User: The target is a HicA family toxin from a type II toxin-antitoxin system of Oerskovia turbata. The site is a largely helical surface, together with both ends of the chain.

Target: MVSEQKTKDVVKMLTRAGWYRGRTVGSHSTWKSADGSRSVTVPDGHKEISPGVYRKILKAMNQEEE

Starting antibody Fv: VH: QVQLVQSGAEVKKPGSSVKVSCKASGGIFSNYNISWVRQAPGQGLEWMGGIILRKGIINYAQKFQGRVTITADESTSTAYMELSSLRSEDTAVYYCARWTNSEPEEPFWGQGTLVTVSS VL: DIVMTQSPDSLAVSLGERATINCKSSQSIVSPRTQIYKLAWYQQKPGQPPKLLIYWSSFRNSGVPDRFSGSGSGTDFTLTISSLQAEDVAVYYCQQDLGGRATFGQGTKVEIK

Predicted complex (target, then binder):
Amino acid sequence: MVSEQKTKDVVKMLTRAGWYRGRTVGSHSTWKSADGSRSVTVPDGHKEISPGVYRKILKAMNQEEE
Amino acid sequence: QVQLVQSGAEVKKPGSSVKVSCKASGGIFSNYNISWVRQAPGQGLEWMGGIILRKGIINYAQKFQGRVTITADESTSTAYMELSSLRSEDTAVYYCARWTNSEPEEPFWGQGTLVTVSS
Amino acid sequence: DIVMTQSPDSLAVSLGERATINCKSSQSIVSPRTQIYKLAWYQQKPGQPPKLLIYWSSFRNSGVPDRFSGSGSGTDFTLTISSLQAEDVAVYYCQQDLGGRATFGQGTKVEIK
């Protein structure tokens, strides 16, 4: 069962994979892949990331492996 | 939505070959990863190989290297698996399955094709 | 090829009791980019293709009852059925799919005691 994730852990995961934070609007930032070709919106102004949002972030990161 | 329809059951003699087809509908065929998985009567699932259509990469399980050939025809949205030098232990149901890394929760399986190898 | 070894090969559990199936990979199946374990659990009943229960080690698929859960770390993974029901009688397979190459465990048959 997947639970809420701490935002700092998700940010660390993204950073380790070469993703970087771009534009921030409110509590949300657009994160981009290392080559800038993919993006995902992350609520990185929140303490925790919901399971649904976490799954969307992981799906975006996995697209590069195809 | 996505559907995979396989060719019908076949009865083959030892030493011959079989070619099973897997026709896809729905979605964009060139984005598919197609795997071939077989299951002998009363036995477990056995991955034989697969094709990553977007990259044109074909992988074969070590056990089947040299006997299995996987191909695809994009104009008909059909994948093929050919198994040569058939033996009685190749009697099994052969499945094709589609999967993607971006949608891991949505594998689609064909209905299976029974191949019987007997004299 | 990465070998997936399940234990036990068969399991008899009373209705409403916990069933636990283990799966061990011969090497790491973690994605270096996402730290996701590329591990799935399938349920198969006679005459049917396999049905996906769990993907990425612990993500329950849509329509799968809450009594099914997956967990694991390193090379050791577990499928748990917290309260076995009659309809859960099936063979269960773990499967890894790292790097476009898949392998299945040998299967675990679950029965009512």

How should I read the results?

Advisor: Every structure and binding effect here is computed, not measured. Numbering is sequential along the target, heavy chain (HC) and light chain (LC). Each round is compared with the baseline, the best design so far.

User: The starting design has no reliable pose, so the contacts of LC F59, in CDR-L2, are unknown. Tighter or looser binding after LC F59W?

Advisor: Tighter, as predicted, and it becomes the baseline. LC W59 rests against target V2, P51, Y54 and R55. The larger ring probably spans this patch well enough to anchor the antibody.

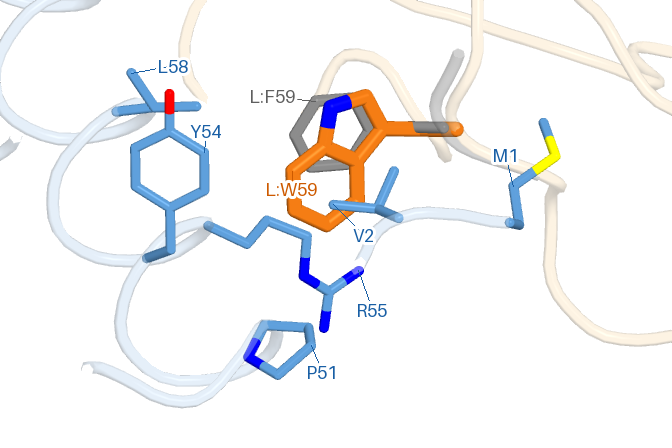
LC F59W beside target V2, P51, Y54 and R55, with the old side chain gray, the new one orange and target residues blue. Here and below, any dashes link polar atoms that lie close in one sampled model; the text goes by what most predictions agree on, which may be fewer bonds.

User: HC E105 in CDR-H3 forms a salt bridge with target K59. In CDR-L1, LC S31 hydrogen-bonds to target E65, while LC R33 touches target A17 and E65 and pairs with E64. Would HC E105Y/LC S31K/LC R33K be worth keeping?

Advisor: No, predicted binding declines sharply, and no reliable pose remains. Disrupting several polar contacts together is a plausible cause.

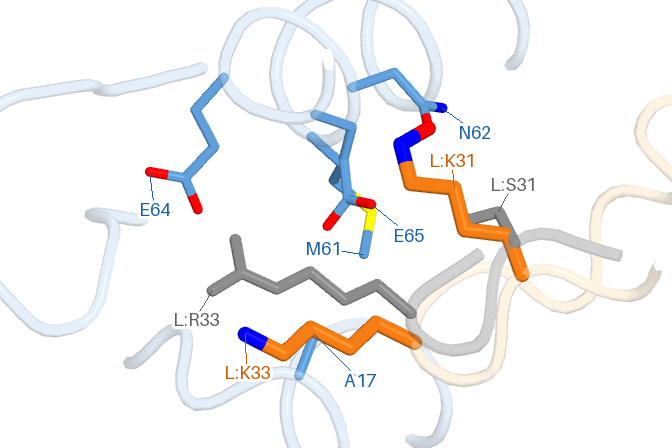
LC R33K and LC S31K near target A17, E64 and E65.

User: HC K55, in CDR-H2, lies against target E66 and hydrogen-bonds to its backbone. Classify HC K55R/LC R33L/LC W59Y, which also alters the partners of target E64 and the V2 patch.

Advisor: Affinity-reducing in the prediction, with an uncertain pose. Tyrosine may cover the patch less well than tryptophan, though its effect is not isolated.

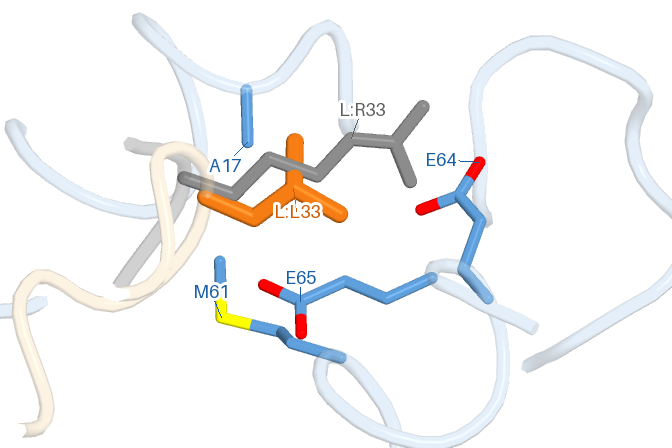
LC R33L near target A17, E64 and E65.

User: HC N101 in CDR-H3 touches target N62 and, like HC K55, E66. LC W56 in CDR-L2 lies against target R55, L58 and K59. Would HC K55Y/HC N101K/LC W56N make binding worse or better?

Advisor: Far worse, by prediction, with no dependable pose. Losing the tryptophan's broad surface against the helix may contribute.

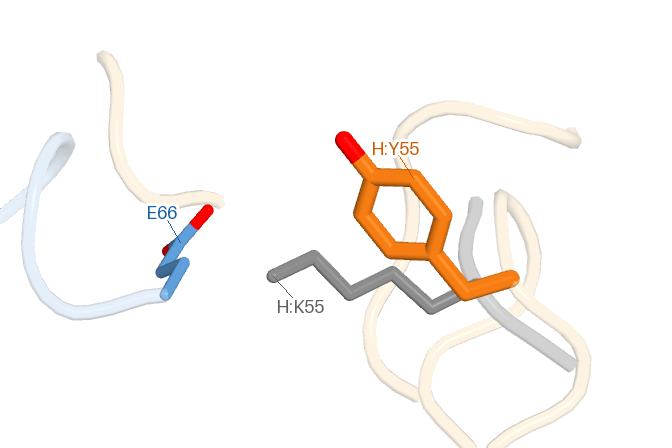
HC K55Y near target E66, with the variant laid onto the earlier design's pose.

User: Framework residue LC Y55 grazes target R55, and LC R60 in CDR-L2 grazes target M1. LC R33 still pairs with target E64. Tighter or looser after LC R33H/Y55D/R60W?

Advisor: Much looser, the prediction says. Without a trustworthy pose, contacts cannot show which substitution is responsible.

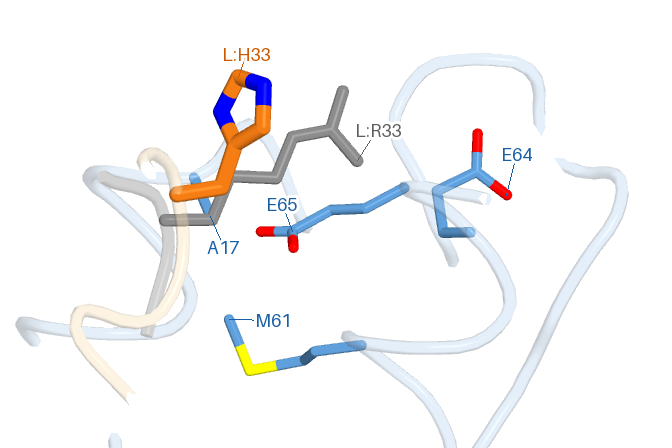
LC R33H near target A17, E64 and E65.

User: HC N101H/LC R33L/LC A102G alters the partners of target N62, E66 and E64, plus a CDR-L3 residue with no stable contact. Is it worth keeping?

Advisor: Yes, predicted binding improves, and all three enter the baseline. HC H101 keeps the asparagine's contacts and adds target E65, while LC L33 touches only E65. The histidine ring may fit the target's tail better, and the salt bridge to E64 appears dispensable here.

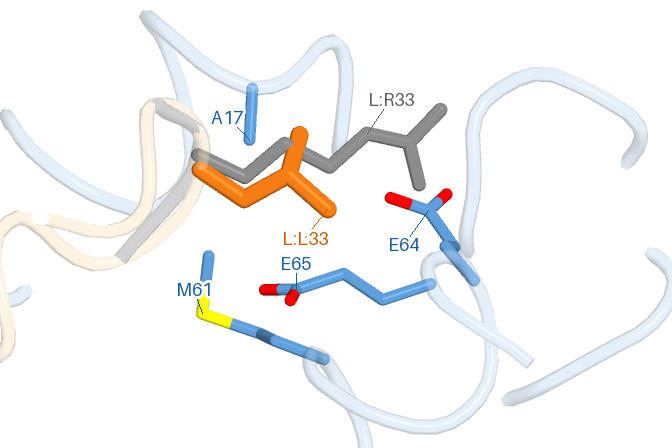
LC R33L beside target A17, M61, E64 and E65.

User: Classify LC Y55D alone, replacing the tyrosine that grazes target R55.

Advisor: Strongly affinity-reducing in the model, and the pose becomes unreliable. So faint a contact does not explain this; the ring may instead support neighbouring binding loops.

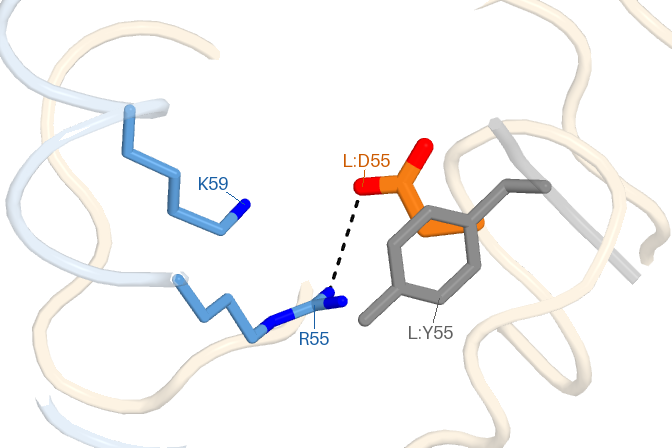
LC Y55D near target R55 and K59.

User: Would HC E105D, shortening the acid paired with target K59, make binding worse or better?

Advisor: Worse, as computed. HC D105 pairs with both target R55 and K59, but HC H101 loses target E65, LC W56 loses target R55, and LC W59 loses target P51. The shorter side chain may gain its extra salt bridge at the expense of packing elsewhere.

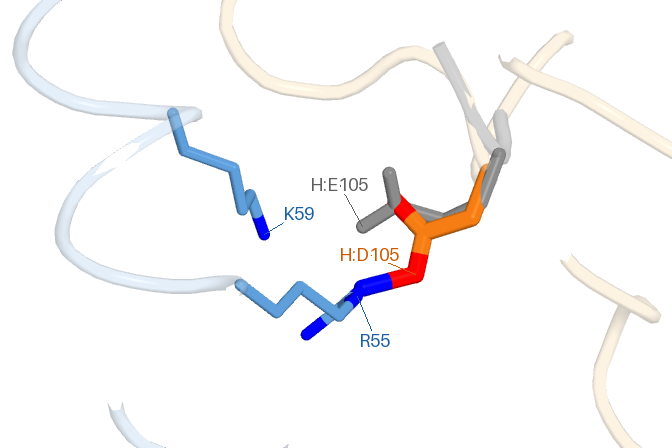
HC E105D beside target R55 and K59.

User: HC K55 now simply rests against target E66, and HC P107 in CDR-H3 has no lasting contact. Tighter or looser after HC K55R/P107I?

Advisor: Predicted tighter, so both join the baseline. HC R55 hydrogen-bonds to the backbone of target E64 and E66. HC H101 gains a hydrogen bond to target E65, HC S102 takes over its contact with target N62, and LC Q35 reaches target R16. Arginine's several hydrogen-bond donors plausibly secure the tail, though replacing the proline could also help.

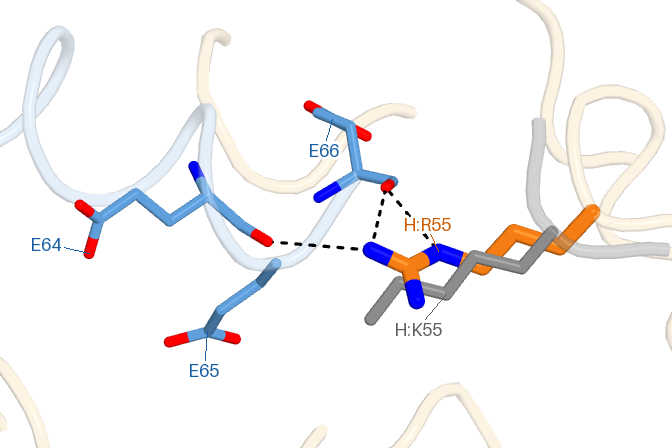
HC K55R beside target E64, E65 and E66.

User: LC S58 in CDR-L2 brushes target V2, as LC Y55 does target R55. Would LC Y55T/S58R be worth adopting?

Advisor: No, modelled binding declines. LC R58 settles against target V2, but LC T55 makes no stable contact, and LC W59 loses target P51, among other shifts. This again suggests a supporting role for the tyrosine.

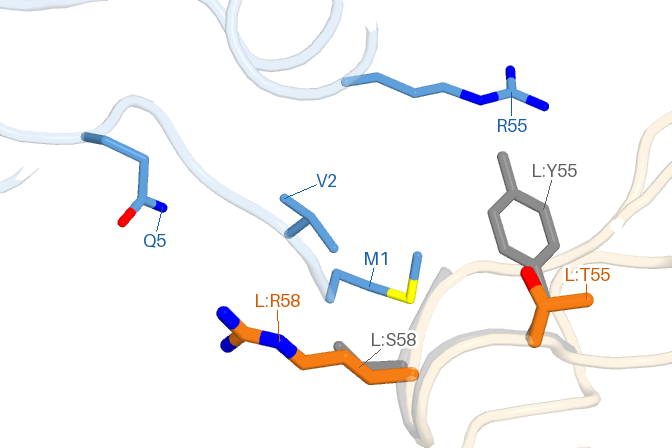
LC S58R and LC Y55T near target M1, V2, Q5 and R55.

User: HC N33 in CDR-H1 skims target E66, LC I36 in CDR-L1 touches target L58, and LC W59 covers the target's V2 patch. Classify HC N33D/LC I36P/LC W59M.

Advisor: Predicted to be strongly affinity-reducing, with no settled pose. Proline could distort its loop, and methionine lacks tryptophan's flat face.

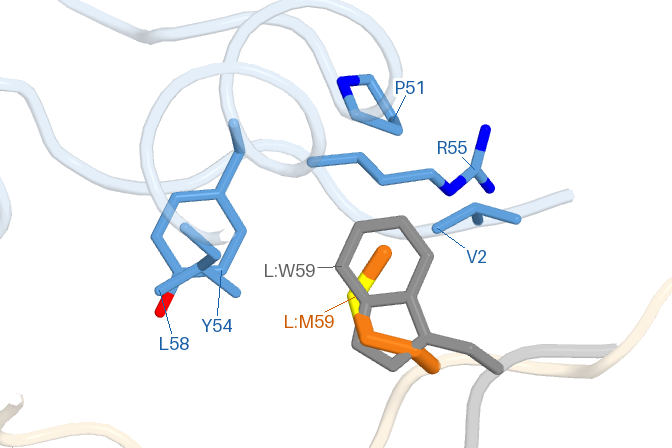
LC W59M near target V2, P51, Y54 and R55.

User: HC N33 and CDR-H3 residue HC T100 both skim target E66, whose backbone HC R55 holds. Worse or better with HC N33E/R55Y/T100H?

Advisor: Far worse in the prediction, and the pose is unclear. Tyrosine cannot reproduce arginine's hydrogen bonding, and an added acid may repel the acidic tail.

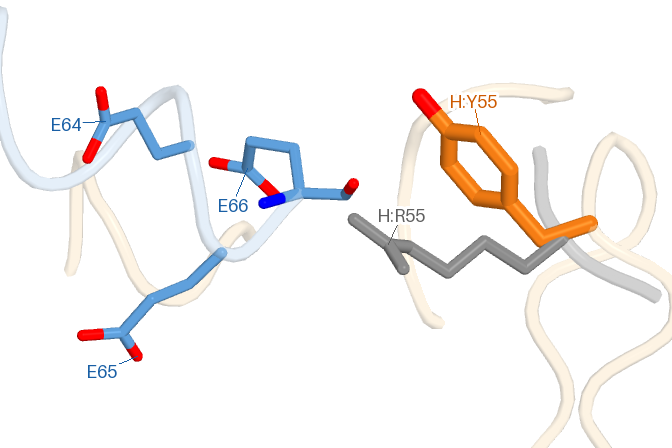
HC R55Y near target E64, E65 and E66, with the variant laid onto the earlier design's pose.

User: LC S31 hydrogen-bonds to target E65. Tighter or looser after LC S31F?

Advisor: Looser, as modelled. The ring lies against target N62 and E65 but cannot make that hydrogen bond. LC L33 and LC Q35 also lose contacts, suggesting that the bulk displaces the loop.

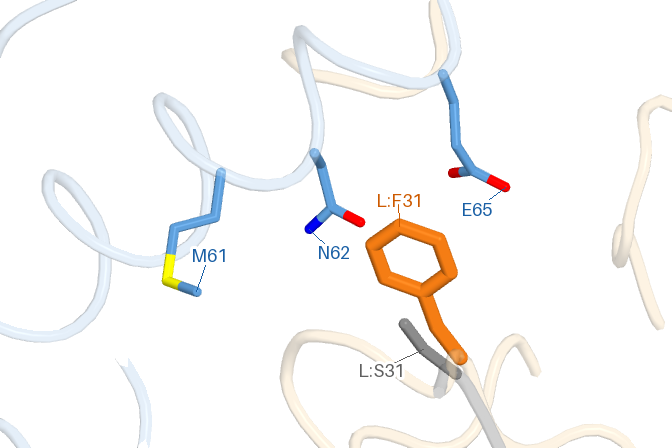
LC S31F beside target M61, N62 and E65.

User: HC R55 holds the backbone of target E64 and E66, and LC Q35 in CDR-L1 touches target R16. Is HC R55Q/LC Q35I worth keeping?

Advisor: No, predicted binding declines. HC Q55 holds only target E66, LC I35 has no stable contact, and HC H101 loses its hydrogen bond to target E65. Gains elsewhere, including a hydrogen bond from LC K38 to target N62, apparently do not compensate.

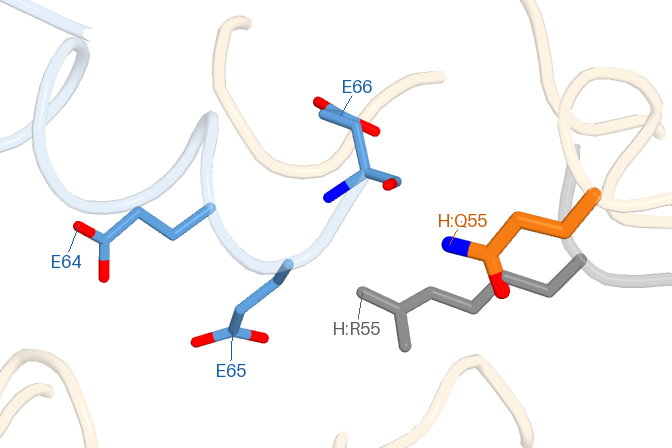
HC R55Q beside target E64, E65 and E66.

User: LC P32 in CDR-L1 and LC D97 in CDR-L3 have no persistent contacts, while LC R60 grazes target M1. Classify LC P32S/R60N/D97N.

Advisor: Affinity-enhancing by prediction, and all three join the baseline. None of the new residues touches the target consistently, so contacts do not explain the gain.

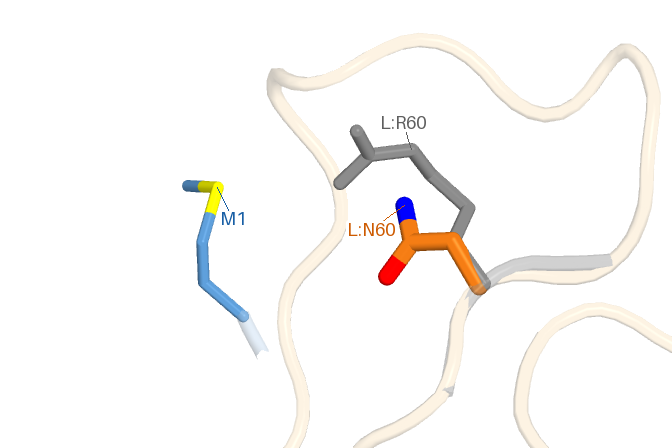
LC R60N near target M1.

User: Would LC S31N, a polar replacement for the serine bonded to target E65, make binding worse or better?

Advisor: Worse, as computed. Asparagine only brushes target E65, so the hydrogen bond probably depends on serine's size and geometry.

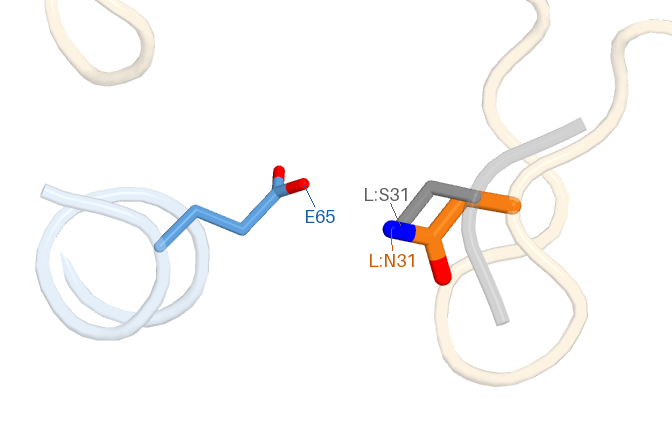
LC S31N beside target E65.

User: HC R54 in CDR-H2 sits near the like-charged target R38, HC E105 pairs with target K59, and LC T34 in CDR-L1 touches target L58 and M61. Tighter or looser after HC R54Y/HC E105D/LC T34K?

Advisor: Much looser in the prediction. HC Y54 grazes target E66, HC D105 switches to target R55, and LC K34 has no stable contact. The hydrogen bond to target E65 passes from LC S31 to LC S32. Lost helix contacts may outweigh any relief of charge repulsion.

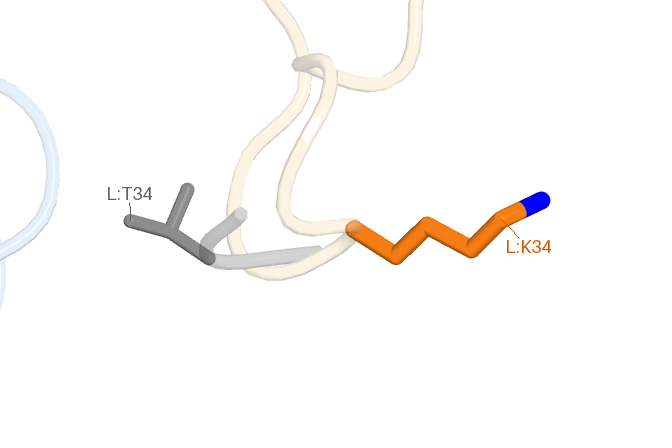
LC T34K, with the old binder laid onto the new pose and no target residue close enough to draw.

User: Which design comes out best overall?

Advisor: The one carrying HC K55R/N101H/P107I and LC P32S/R33L/F59W/R60N/D97N/A102G. It is predicted to bind far better than the start, with a confidently modelled interface.

Final design: VH: QVQLVQSGAEVKKPGSSVKVSCKASGGIFSNYNISWVRQAPGQGLEWMGGIILRRGIINYAQKFQGRVTITADESTSTAYMELSSLRSEDTAVYYCARWTHSEPEEIFWGQGTLVTVSS VL: DIVMTQSPDSLAVSLGERATINCKSSQSIVSSLTQIYKLAWYQQKPGQPPKLLIYWSSWNNSGVPDRFSGSGSGTDFTLTISSLQAEDVAVYYCQQNLGGRGTFGQGTKVEIK

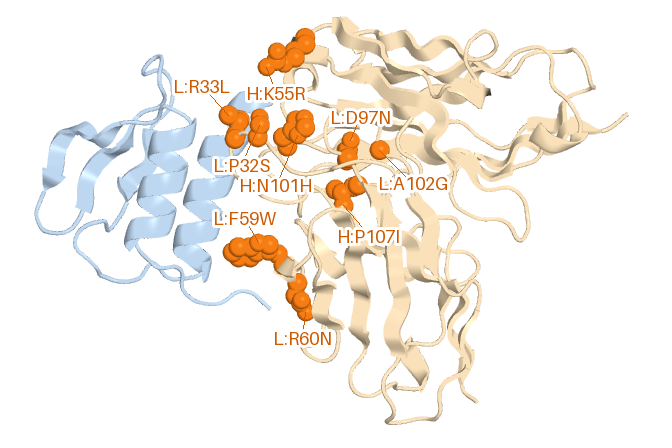
The final complex, with the target pale blue, the binder pale orange and side chains that differ from the start as orange spheres.

User: What does this target want from a binder?

Advisor: The predictions favor tryptophan at LC 59 over target V2, P51, Y54 and R55, the only gain traced to a single substitution. Beside it, LC T34, I36 and W56 supply packing around target L58, while HC E103 and E105 offer acids to target K59.

At the target's acidic tail, they favor hydrogen-bond donors and positive charge: HC R55, H101 and S102 around target E66, and LC S31 and K38 at target E65.

They disfavor enlarging LC S31, shortening HC E105 and putting aspartate in place of LC Y55. Replacing either CDR-L2 tryptophan or HC R55 also looks costly, though that evidence comes only from combined substitutions.